# Fitting a nanobody to a helical repeat protein

A surface that mixes oily and charged side chains asks two things of a binder: cover the hydrocarbon, and offer partners to the polar groups that lose their water. This site, on a tetratrico peptide repeat group 5 domain-containing protein from Selenomonadales, is such a surface. Its helices and loops set phenylalanines and leucines among acids, amides and arginines.

Target sequence: MAASPQIINRLACQDKDGIIQYLTAAGQVQDNAAAQNQWFDDMNRVRQTLPMVLNLDELLAICEAVLTAYPKANNALFQRAIILNDKGEYQDALTIINQIYPLMTGGKKPALFLKVQLLKCLGAPVSEINDVLTELEGLG

Starting nanobody: QVQLVESGGGLVQAGGSLRLSCAASGFTLYFNTVYWYRQAPGKEREWVAAINVFYDETEYADSVKGRFTISRDNAKNTVYLQMNSLKPEDTAVYYCYVLRQREYWGQGTQVTVSA

The predicted pose of the binder on its target:
């Protein structure tokens, strides 16, 4: 999915405050699956520009603001886990992935891609890692 | 714990092919852009190709378009660079690179293309 014009234009102009304001508000649109998918894609696009426009803590703060308003927002929880992995906070990220995974209706493969790396960083047994890889195969 | 490891380099005759691998640990490549750079002796490092893994978007330097193809295996957390129709001017150390909080570079793998 392409990044929204709001994000493309603000990245080009290096408009940090505009990005934060837009994503914080857009992330709170909880009753619209398409809006949530677009928000998730926009967060991914911005994260891939780090640290050129936003830094990792500023991106995390966007997730935290959304989660303050909507503590069970799966897309914001998933983004928080990705960011926590980037910060080296592997157990906290894994806890989130395990919490949201049974509830997810889409994006299960990417969650397991992340989980494999989290388990490796935490020194998990090879058998546990292989169980996740087997589940990945089962998802097609 | 974050590491990038290239492999697959070697000696090949002009017109030949090689496939390079970049394996990552400590994070998933799925949410990242992976870059391939190369550096020939006495020359500046130059960009070769990139893949935005999440969007499956690829870009290539003009000098390699149509000859090099970048791909991935997300379960193995690995990106590949298939290099076909190799020329002596492709001789270089090839590096994979990811920008996250800071720059992460692999150790490099040597590609040598003989006339």
């Amino acid at each position: 999915m392409a990044a929204s014009p709001q994000i493309i234009n603000r990245l080009a102009c290096q408009d940090k405050d505009g990005i934060i304001q837009y994503l914080t508000a857009a992330g709170q649109v909880q009753d619209n699956a398409a809006a949530q998918n677009q928000w998730f894609d926009d967060m991914n696009r911005v994260r891939q520009t780090l640290p050129m426009v936003l830094n990792l803590d500023e991106l995390l703060a966007i997730c935290e603001a959304v989660l303050t308003a909507y503590p069970k927002a799966n897309n914001a929880l998933f983004q928080r886990a990705i960011i926590l992995n980037d910060k080296g906070e592997y157990q906290d990220a894994l806890t989130i992935i395990n919490q949201i995974y049974p509830l997810m209706t889409g994006g299960k493969k990417p969650a397991l891609f992340l989980k494999v790396q989290l388990l490796k960083c935490l020194g998990a047994p090879v058998s546990e890692i292989n169980d996740v890889l087997t589940e990945l195969e089962g998802l097609g | 714990q974050v590491q990038l490891v290239e492999s697959g380099g070697g000696l090949v005759q002009a017109g030949g092919s090689l496939r390079l691998s970049c394996a990552a640990s400590g994070f998933t490549l799925y949410f990242n852009t992976v870059y391939w750079y190369r550096q020939a002796p006495g020359k500046e490092r130059e960009w070769v190709a990139a893949i935005n893994v999440f969007y499956d978007e690829t870009e290539y330097a003009d000098s390699v378009k149509g000859r090099f193809t970048i791909s991935r295996d997300n379960a193995k957390n690995t990106v590949y660079l298939q290099m076909n129709s190799l020329k002596p001017e492709d001789t270089a150390v090839y590096y994979c690179y990811v920008l996250r909080q800071r720059e992460y570079w692999g150790q490099g793998t040597q590609v040598t293309v003989s006339a």

Every structure and binding effect here is a computed prediction, not a measurement. Residues are numbered sequentially along each chain, not by an antibody scheme.

The nanobody starts with its first binding loop, CDR1, against target F78, I82 and F113. CDR2 sits by target D41 and R45, and CDR3 by target L56 and D86. Each step makes substitutions in the parent, the best design so far, and is compared with it.

Step 1. Does N32->H strengthen or weaken the predicted complex? Result: it strengthens it. In CDR1, N32 only grazes target Q48, whereas histidine hydrogen-bonds to target D86, a natural partner for a ring NH. Nearby, T28 gains contact with target Q117 and F31 with target L114, while T33 loses its hydrogen bond to target Q48. The gain may reflect both the new bond and a resettled loop. H32 joins the parent.

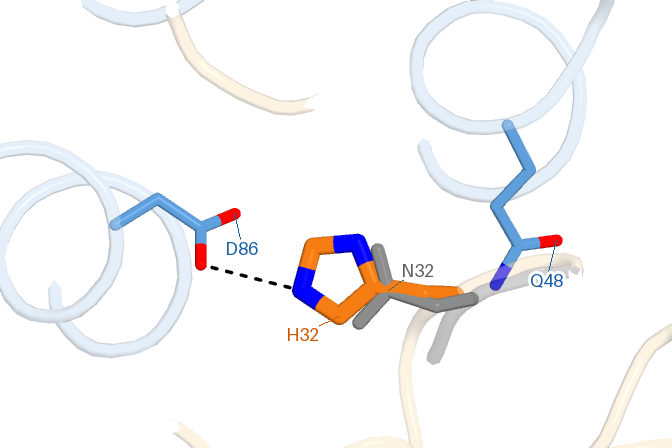
N32->H beside target Q48 and D86, with the old side chain gray, the new one orange and target residues blue. In every panel, a dashed line is a polar contact in that particular model; some don't hold up in repeat predictions, and the text doesn't count them.

Step 2. Is predicted binding diminished in the Y35->F variant? Result: yes, diminished. Y35, at the end of CDR1, rests against target L50. Phenylalanine keeps no lasting contact with the target, and binder Y97 loses its hold on the same leucine. The hydroxyl may help position these rings, though no hydrogen bond to the target explains its value. Y35 stays.

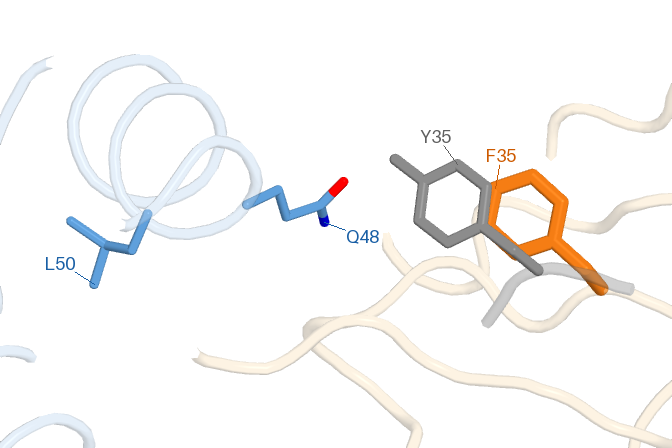
Y35->F with target Q48 and L50.

Step 3. Up, down, or flat: predicted binding after T33->I and L99->R together? Result: up. In CDR1, isoleucine lies against target Q48, which threonine only brushes. In CDR3, arginine keeps leucine's contact with target L50 but gives up target M52. Better coverage of the glutamine is plausible, and arginine's long stem can stand in for a hydrophobic side chain, but this step cannot divide the credit. Both carry forward.

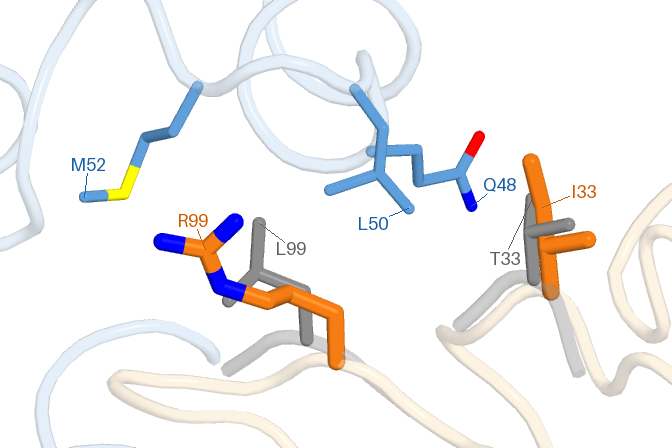
T33->I and L99->R with target Q48, L50 and M52.

Step 4. Does Y97->F strengthen or weaken the modelled complex? Result: it does neither. At the base of CDR3, either ring makes only glancing contact with target L50, so this hydroxyl seems to contribute little. The parent keeps Y97.

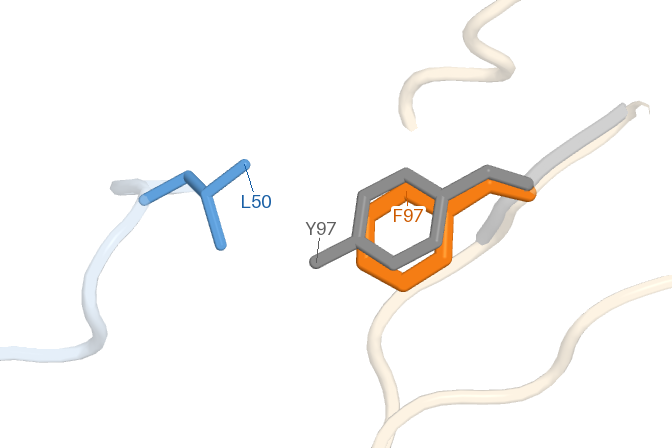
Y97->F with target L50.

Step 5. Is computed binding diminished in the F27->L variant? Result: no, it is enhanced. Phenylalanine skims target Q117, and leucine skims both that residue and target N85. Next door, T28 gains contact with target F113, while F54 in CDR2 loses target P110. Such light contacts hardly explain the gain; perhaps the smaller side chain lets CDR1 settle better. L27 is kept.

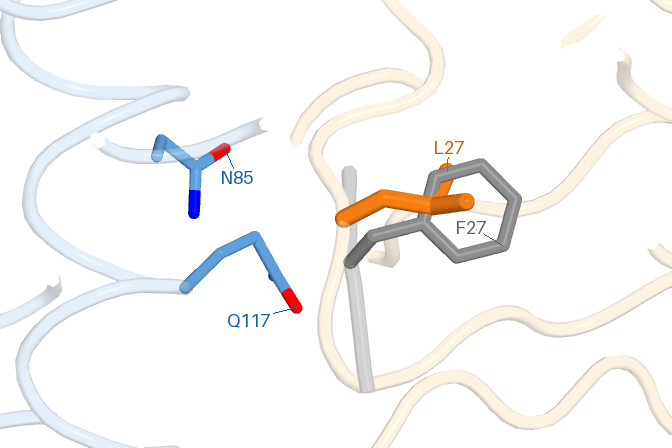
F27->L with target N85 and Q117.

Step 6. Up, down, or flat: predicted binding after R100->N? Result: up. The CDR3 arginine lies against target D86, forming a salt bridge and a hydrogen bond to its backbone. Asparagine only brushes target L50, P51 and D86. However, L27 now settles against target D86, the G26 backbone bonds to target N85, and R99 trades packing against target L50 for a hydrogen bond to its backbone. Removing the bulky arginine apparently allows an arrangement worth more than the salt bridge. N100 enters the parent.

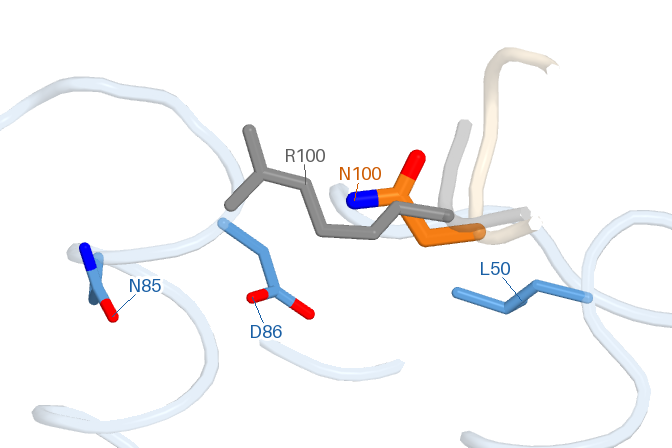
R100->N with target L50, N85 and D86.

Step 7. Does Y55->I strengthen or weaken the predicted complex? Result: it weakens it. This CDR2 tyrosine spreads over target M1, D41, N44 and R45, and hydrogen-bonds to the aspartate and asparagine. Isoleucine, shorter and without a polar group, merely grazes target M1. Binder F54 picks up contact with target D41 and N44, apparently too little to compensate, and G26 and T28 lose their bonds to target N85. Y55 stays.

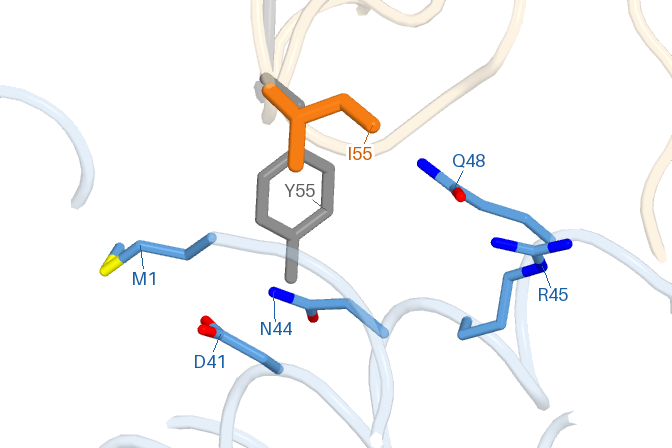
Y55->I with target M1, D41, N44, R45 and Q48.

Step 8. Is modelled binding diminished in the R99->L variant? Result: yes, diminished. Restoring the original leucine preserves contact with target P51, but its side chain cannot supply arginine's hydrogen bond to the backbone of target L50. N100 gains a bond to target D86, while CDR1 loses contacts with target N85 and D86. In this parent, arginine's polar tip seems to earn its place, and R99 remains.

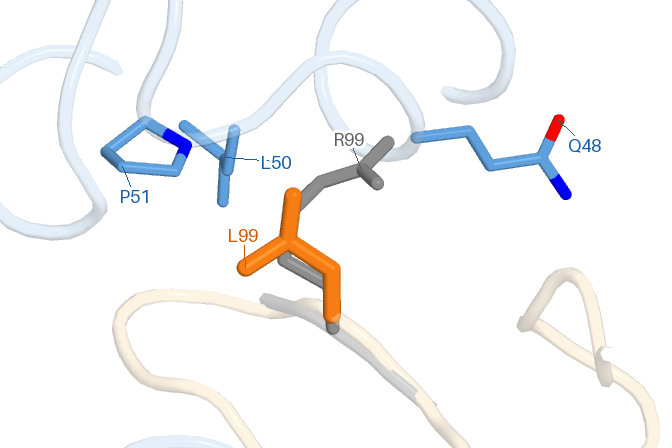
R99->L with target Q48, L50 and P51.

Step 9. Up, down, or flat: computed binding after Y55->G? Result: far down. With no side chain, glycine retains none of tyrosine's packing or hydrogen bonds around target D41 and N44. The loss reaches CDR1, where bonds to target N85 and Q48 disappear. Extra backbone flexibility may add to the cost. The parent is unchanged.

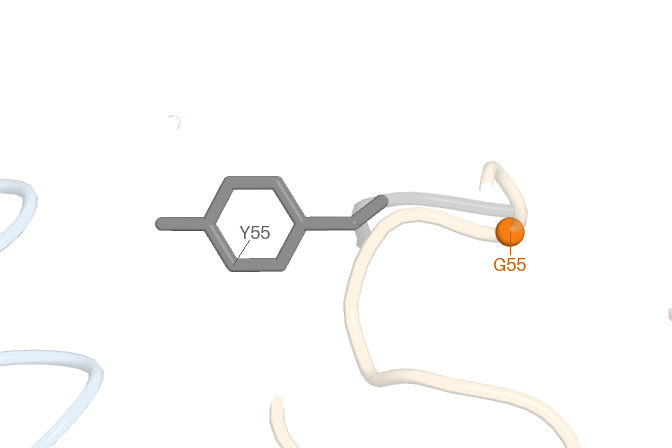
Y55->G, with the old binder laid onto the new pose and no target residue close enough to draw.

Step 10. Does Q101->V strengthen or weaken the modelled complex? Result: it weakens it. In CDR3, glutamine both leans on target L56 and hydrogen-bonds to its backbone. Valine manages only the leaning, and binder G26, L27 and R99 also lose contacts. A leucine may look like a purely oily partner, but its backbone here seems to reward an amide. Q101 stays.

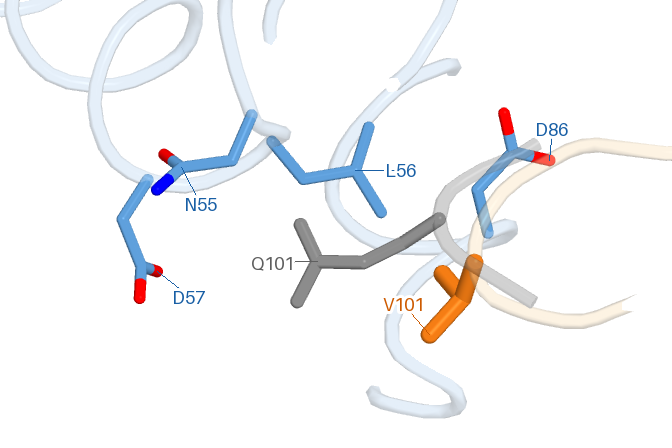
Q101->V with target N55, L56, D57 and D86.

Step 11. Is predicted binding diminished with Y30->P and Y55->K together? Result: yes, greatly. In the parent, Y30 covers target P110 and F113, while Y55 covers the patch around target D41. The variant cannot be placed reliably, so its contacts are unknown. Proline could distort CDR1 and lysine could be repelled by target R45, but neither can be singled out. Both are dropped.

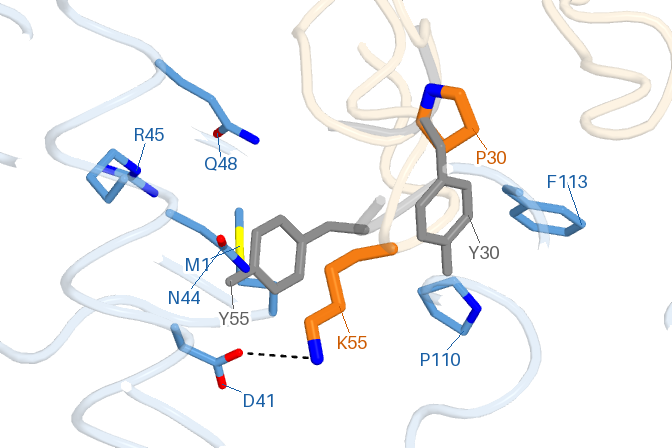
Y30->P and Y55->K with target M1, D41, N44, R45, Q48, P110 and F113.

Step 12. Up, down, or flat: modelled binding after N100->T? Result: flat. Asparagine lightly touches target L50, P51 and D86, and threonine lightly touches target M52 and D86. This fits the idea that a small polar residue serves here mainly by leaving room. N100 is retained.

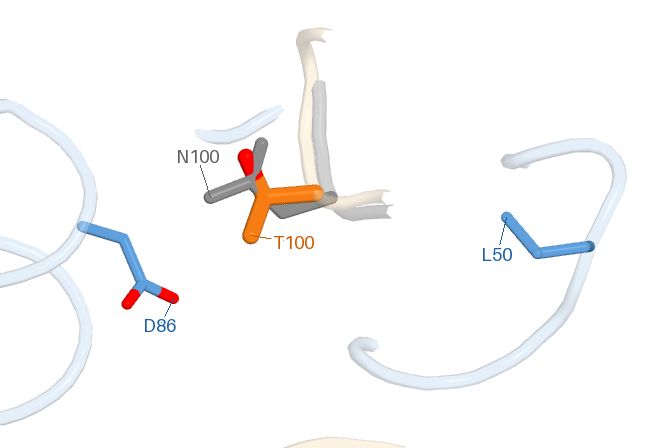
N100->T with target L50 and D86.

Step 13. Does F31->Y strengthen or weaken the predicted complex? Result: it does neither. Both CDR1 rings nestle among target F78, I82, P110 and L114. Tyrosine adds a hydrogen bond to the backbone of target P110, but the residue's backbone bond to target R47 is lost. The new bond may only repay that loss and the cost of taking a hydroxyl out of water. F31 stays.

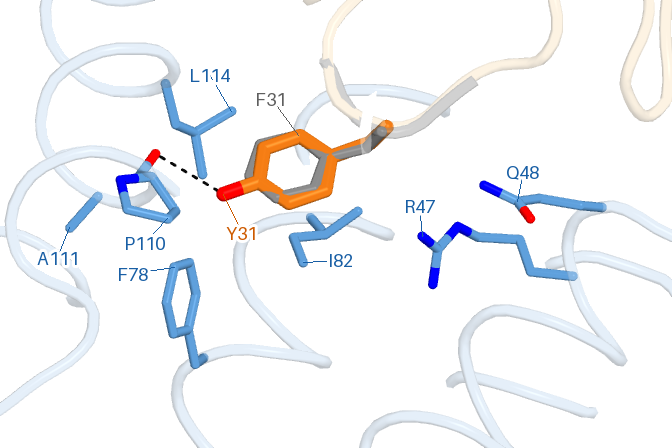
F31->Y with target R47, Q48, F78, I82, P110, A111 and L114.

Step 14. Is computed binding diminished in the E57->G variant? Result: yes, sharply. The CDR2 glutamate forms a salt bridge with target R45, which glycine cannot replace. Nearby Y55 also loses its packing against target D41 and its bond to target N44, and bonds to the aspartate's backbone instead of its side chain. The charge pair probably helps hold the whole loop in position. E57 stays.

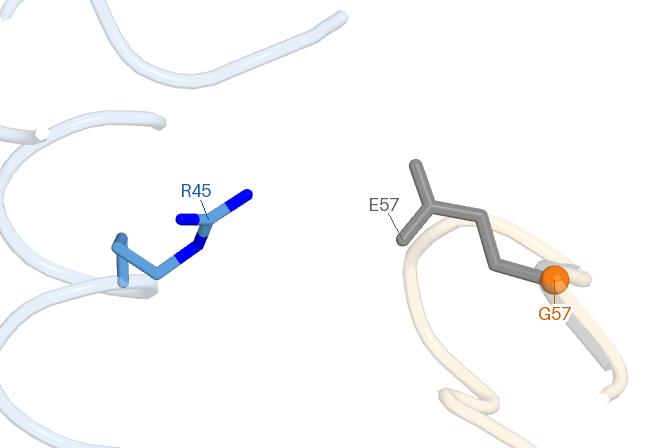
E57->G with target R45.

Step 15. Up, down, or flat: predicted binding after T28->D and Y55->S together? Result: far down. The parent's T28 hydrogen-bonds to target N85 and fits against target F113, L114 and Q117. Aspartate would bring charge to that partly oily patch, while serine removes the ring at binder position 55. No trustworthy arrangement emerges to distinguish these explanations, and neither substitution is kept.

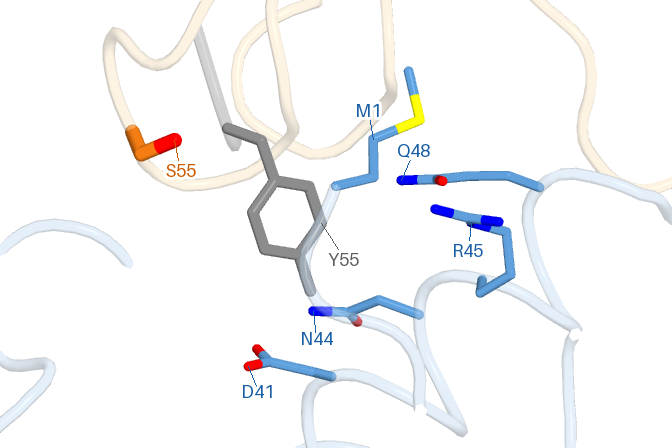
Y55->S with target M1, D41, N44, R45 and Q48.

Step 16. Do I33->T and N52->S together strengthen or weaken the modelled complex? Result: they weaken it greatly. Both positions face target Q48. Threonine replaces isoleucine's packing with a hydrogen bond, and serine, in CDR2, keeps a bond as asparagine does. Yet F54 loses target F40, and Y55 loses target D41. The smaller pair may support CDR2 less well, although their separate effects are unknown. The parent stands.

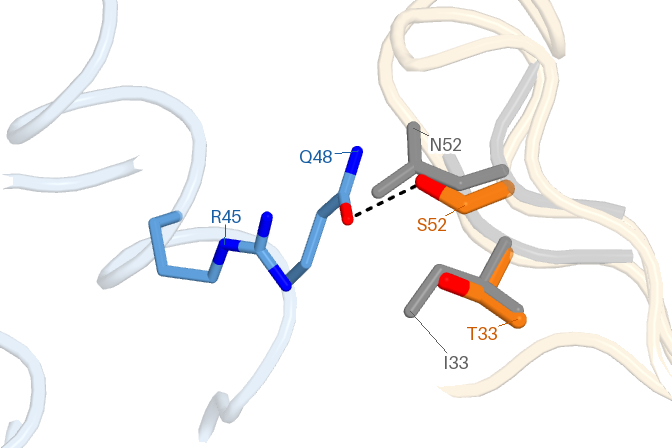
I33->T and N52->S with target R45 and Q48.

Step 17. Is predicted binding diminished with Y55->R and N100->E together? Result: yes, by a wide margin. Arginine forms a salt bridge with target D41 and bonds to the backbone of target M1, but puts positive charge close to target R45, whose bridge to binder E57 disappears. Glutamate, like asparagine, makes only faint contacts, including one with acidic target D86. Repulsion could operate at either site. Both are discarded.

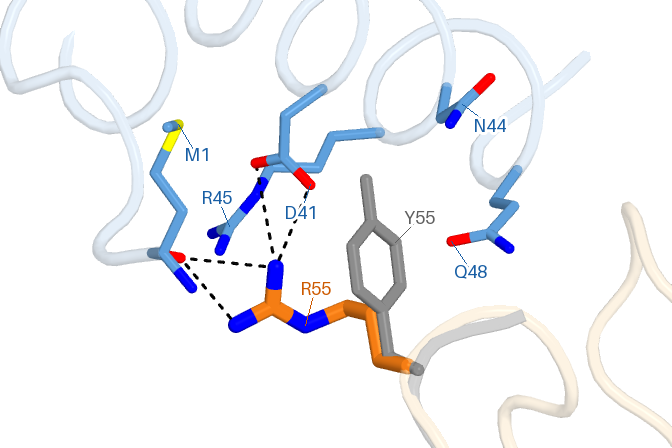
Y55->R with target M1, D41, N44, R45 and Q48.

Step 18. Up, down, or flat: computed binding after Y55->S alone? Result: far down. Serine has a hydroxyl but lacks tyrosine's reach, and holds no stable contact with the target. Binder V53 and F54 pick up target M1, while CDR1 loses bonds to target N85 and Q48. This substitution alone suffices for a large loss, so step 15 says little about T28->D. Y55 stays.

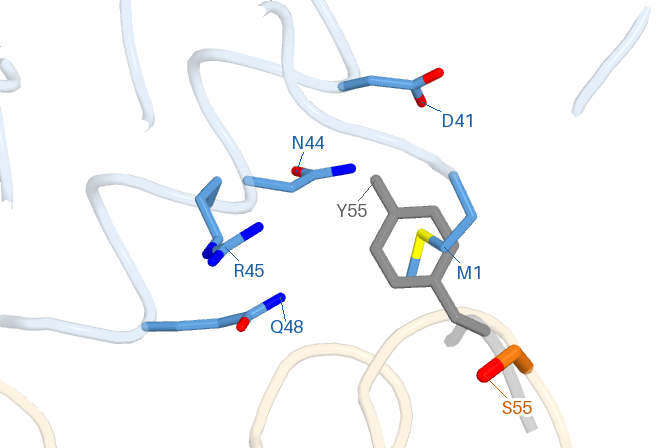
Y55->S with target M1, D41, N44, R45 and Q48.

The best design overall comes from step 6 and carries F27->L, N32->H, T33->I, L99->R and R100->N. It is predicted to bind far better than the starting nanobody, with a confidently modelled interface.

Final sequence: QVQLVESGGGLVQAGGSLRLSCAASGLTLYFHIVYWYRQAPGKEREWVAAINVFYDETEYADSVKGRFTISRDNAKNTVYLQMNSLKPEDTAVYYCYVRNQREYWGQGTQVTVSA

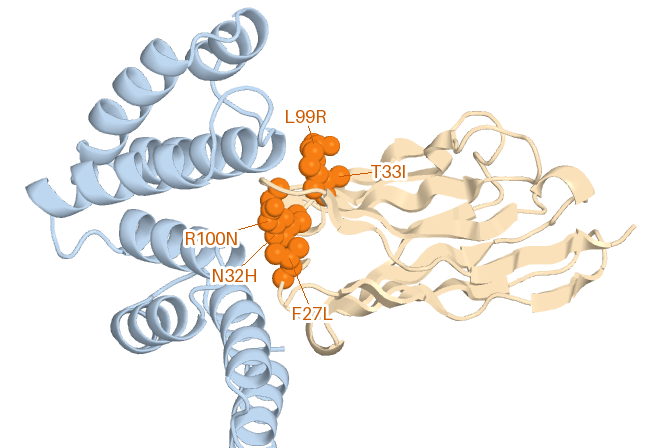
The whole final complex, with the target pale blue, the binder pale orange and side chains that differ from the start as orange spheres.

## What this target wants

The predictions most clearly favor binder Y55, whose ring and hydroxyl span the patch around target D41 and N44, together with E57 opposite target R45. Every replacement tried at these positions lowers predicted binding, alone or in a pair.

In CDR1, they favor leucine at 27, histidine at 32 for target D86, and tyrosine at 35. Either phenylalanine or tyrosine at 31 suits the hydrophobic pocket by target F78 and I82. T28 and Y30 cover target F113, and I33 and N52 meet target Q48, though these positions are tested only in pairs. In CDR3, the predictions favor R99 and Q101, which reach the target's backbone, with a small neutral polar residue between them.

They argue against shrinking Y55, removing the acid at 57, or making 99 or 101 purely hydrophobic, and they suggest caution with positive charge near target R45. An extra polar bond is no guarantee of a gain: even a salt bridge to target D86 can be worth giving up if the neighboring residues then fit better.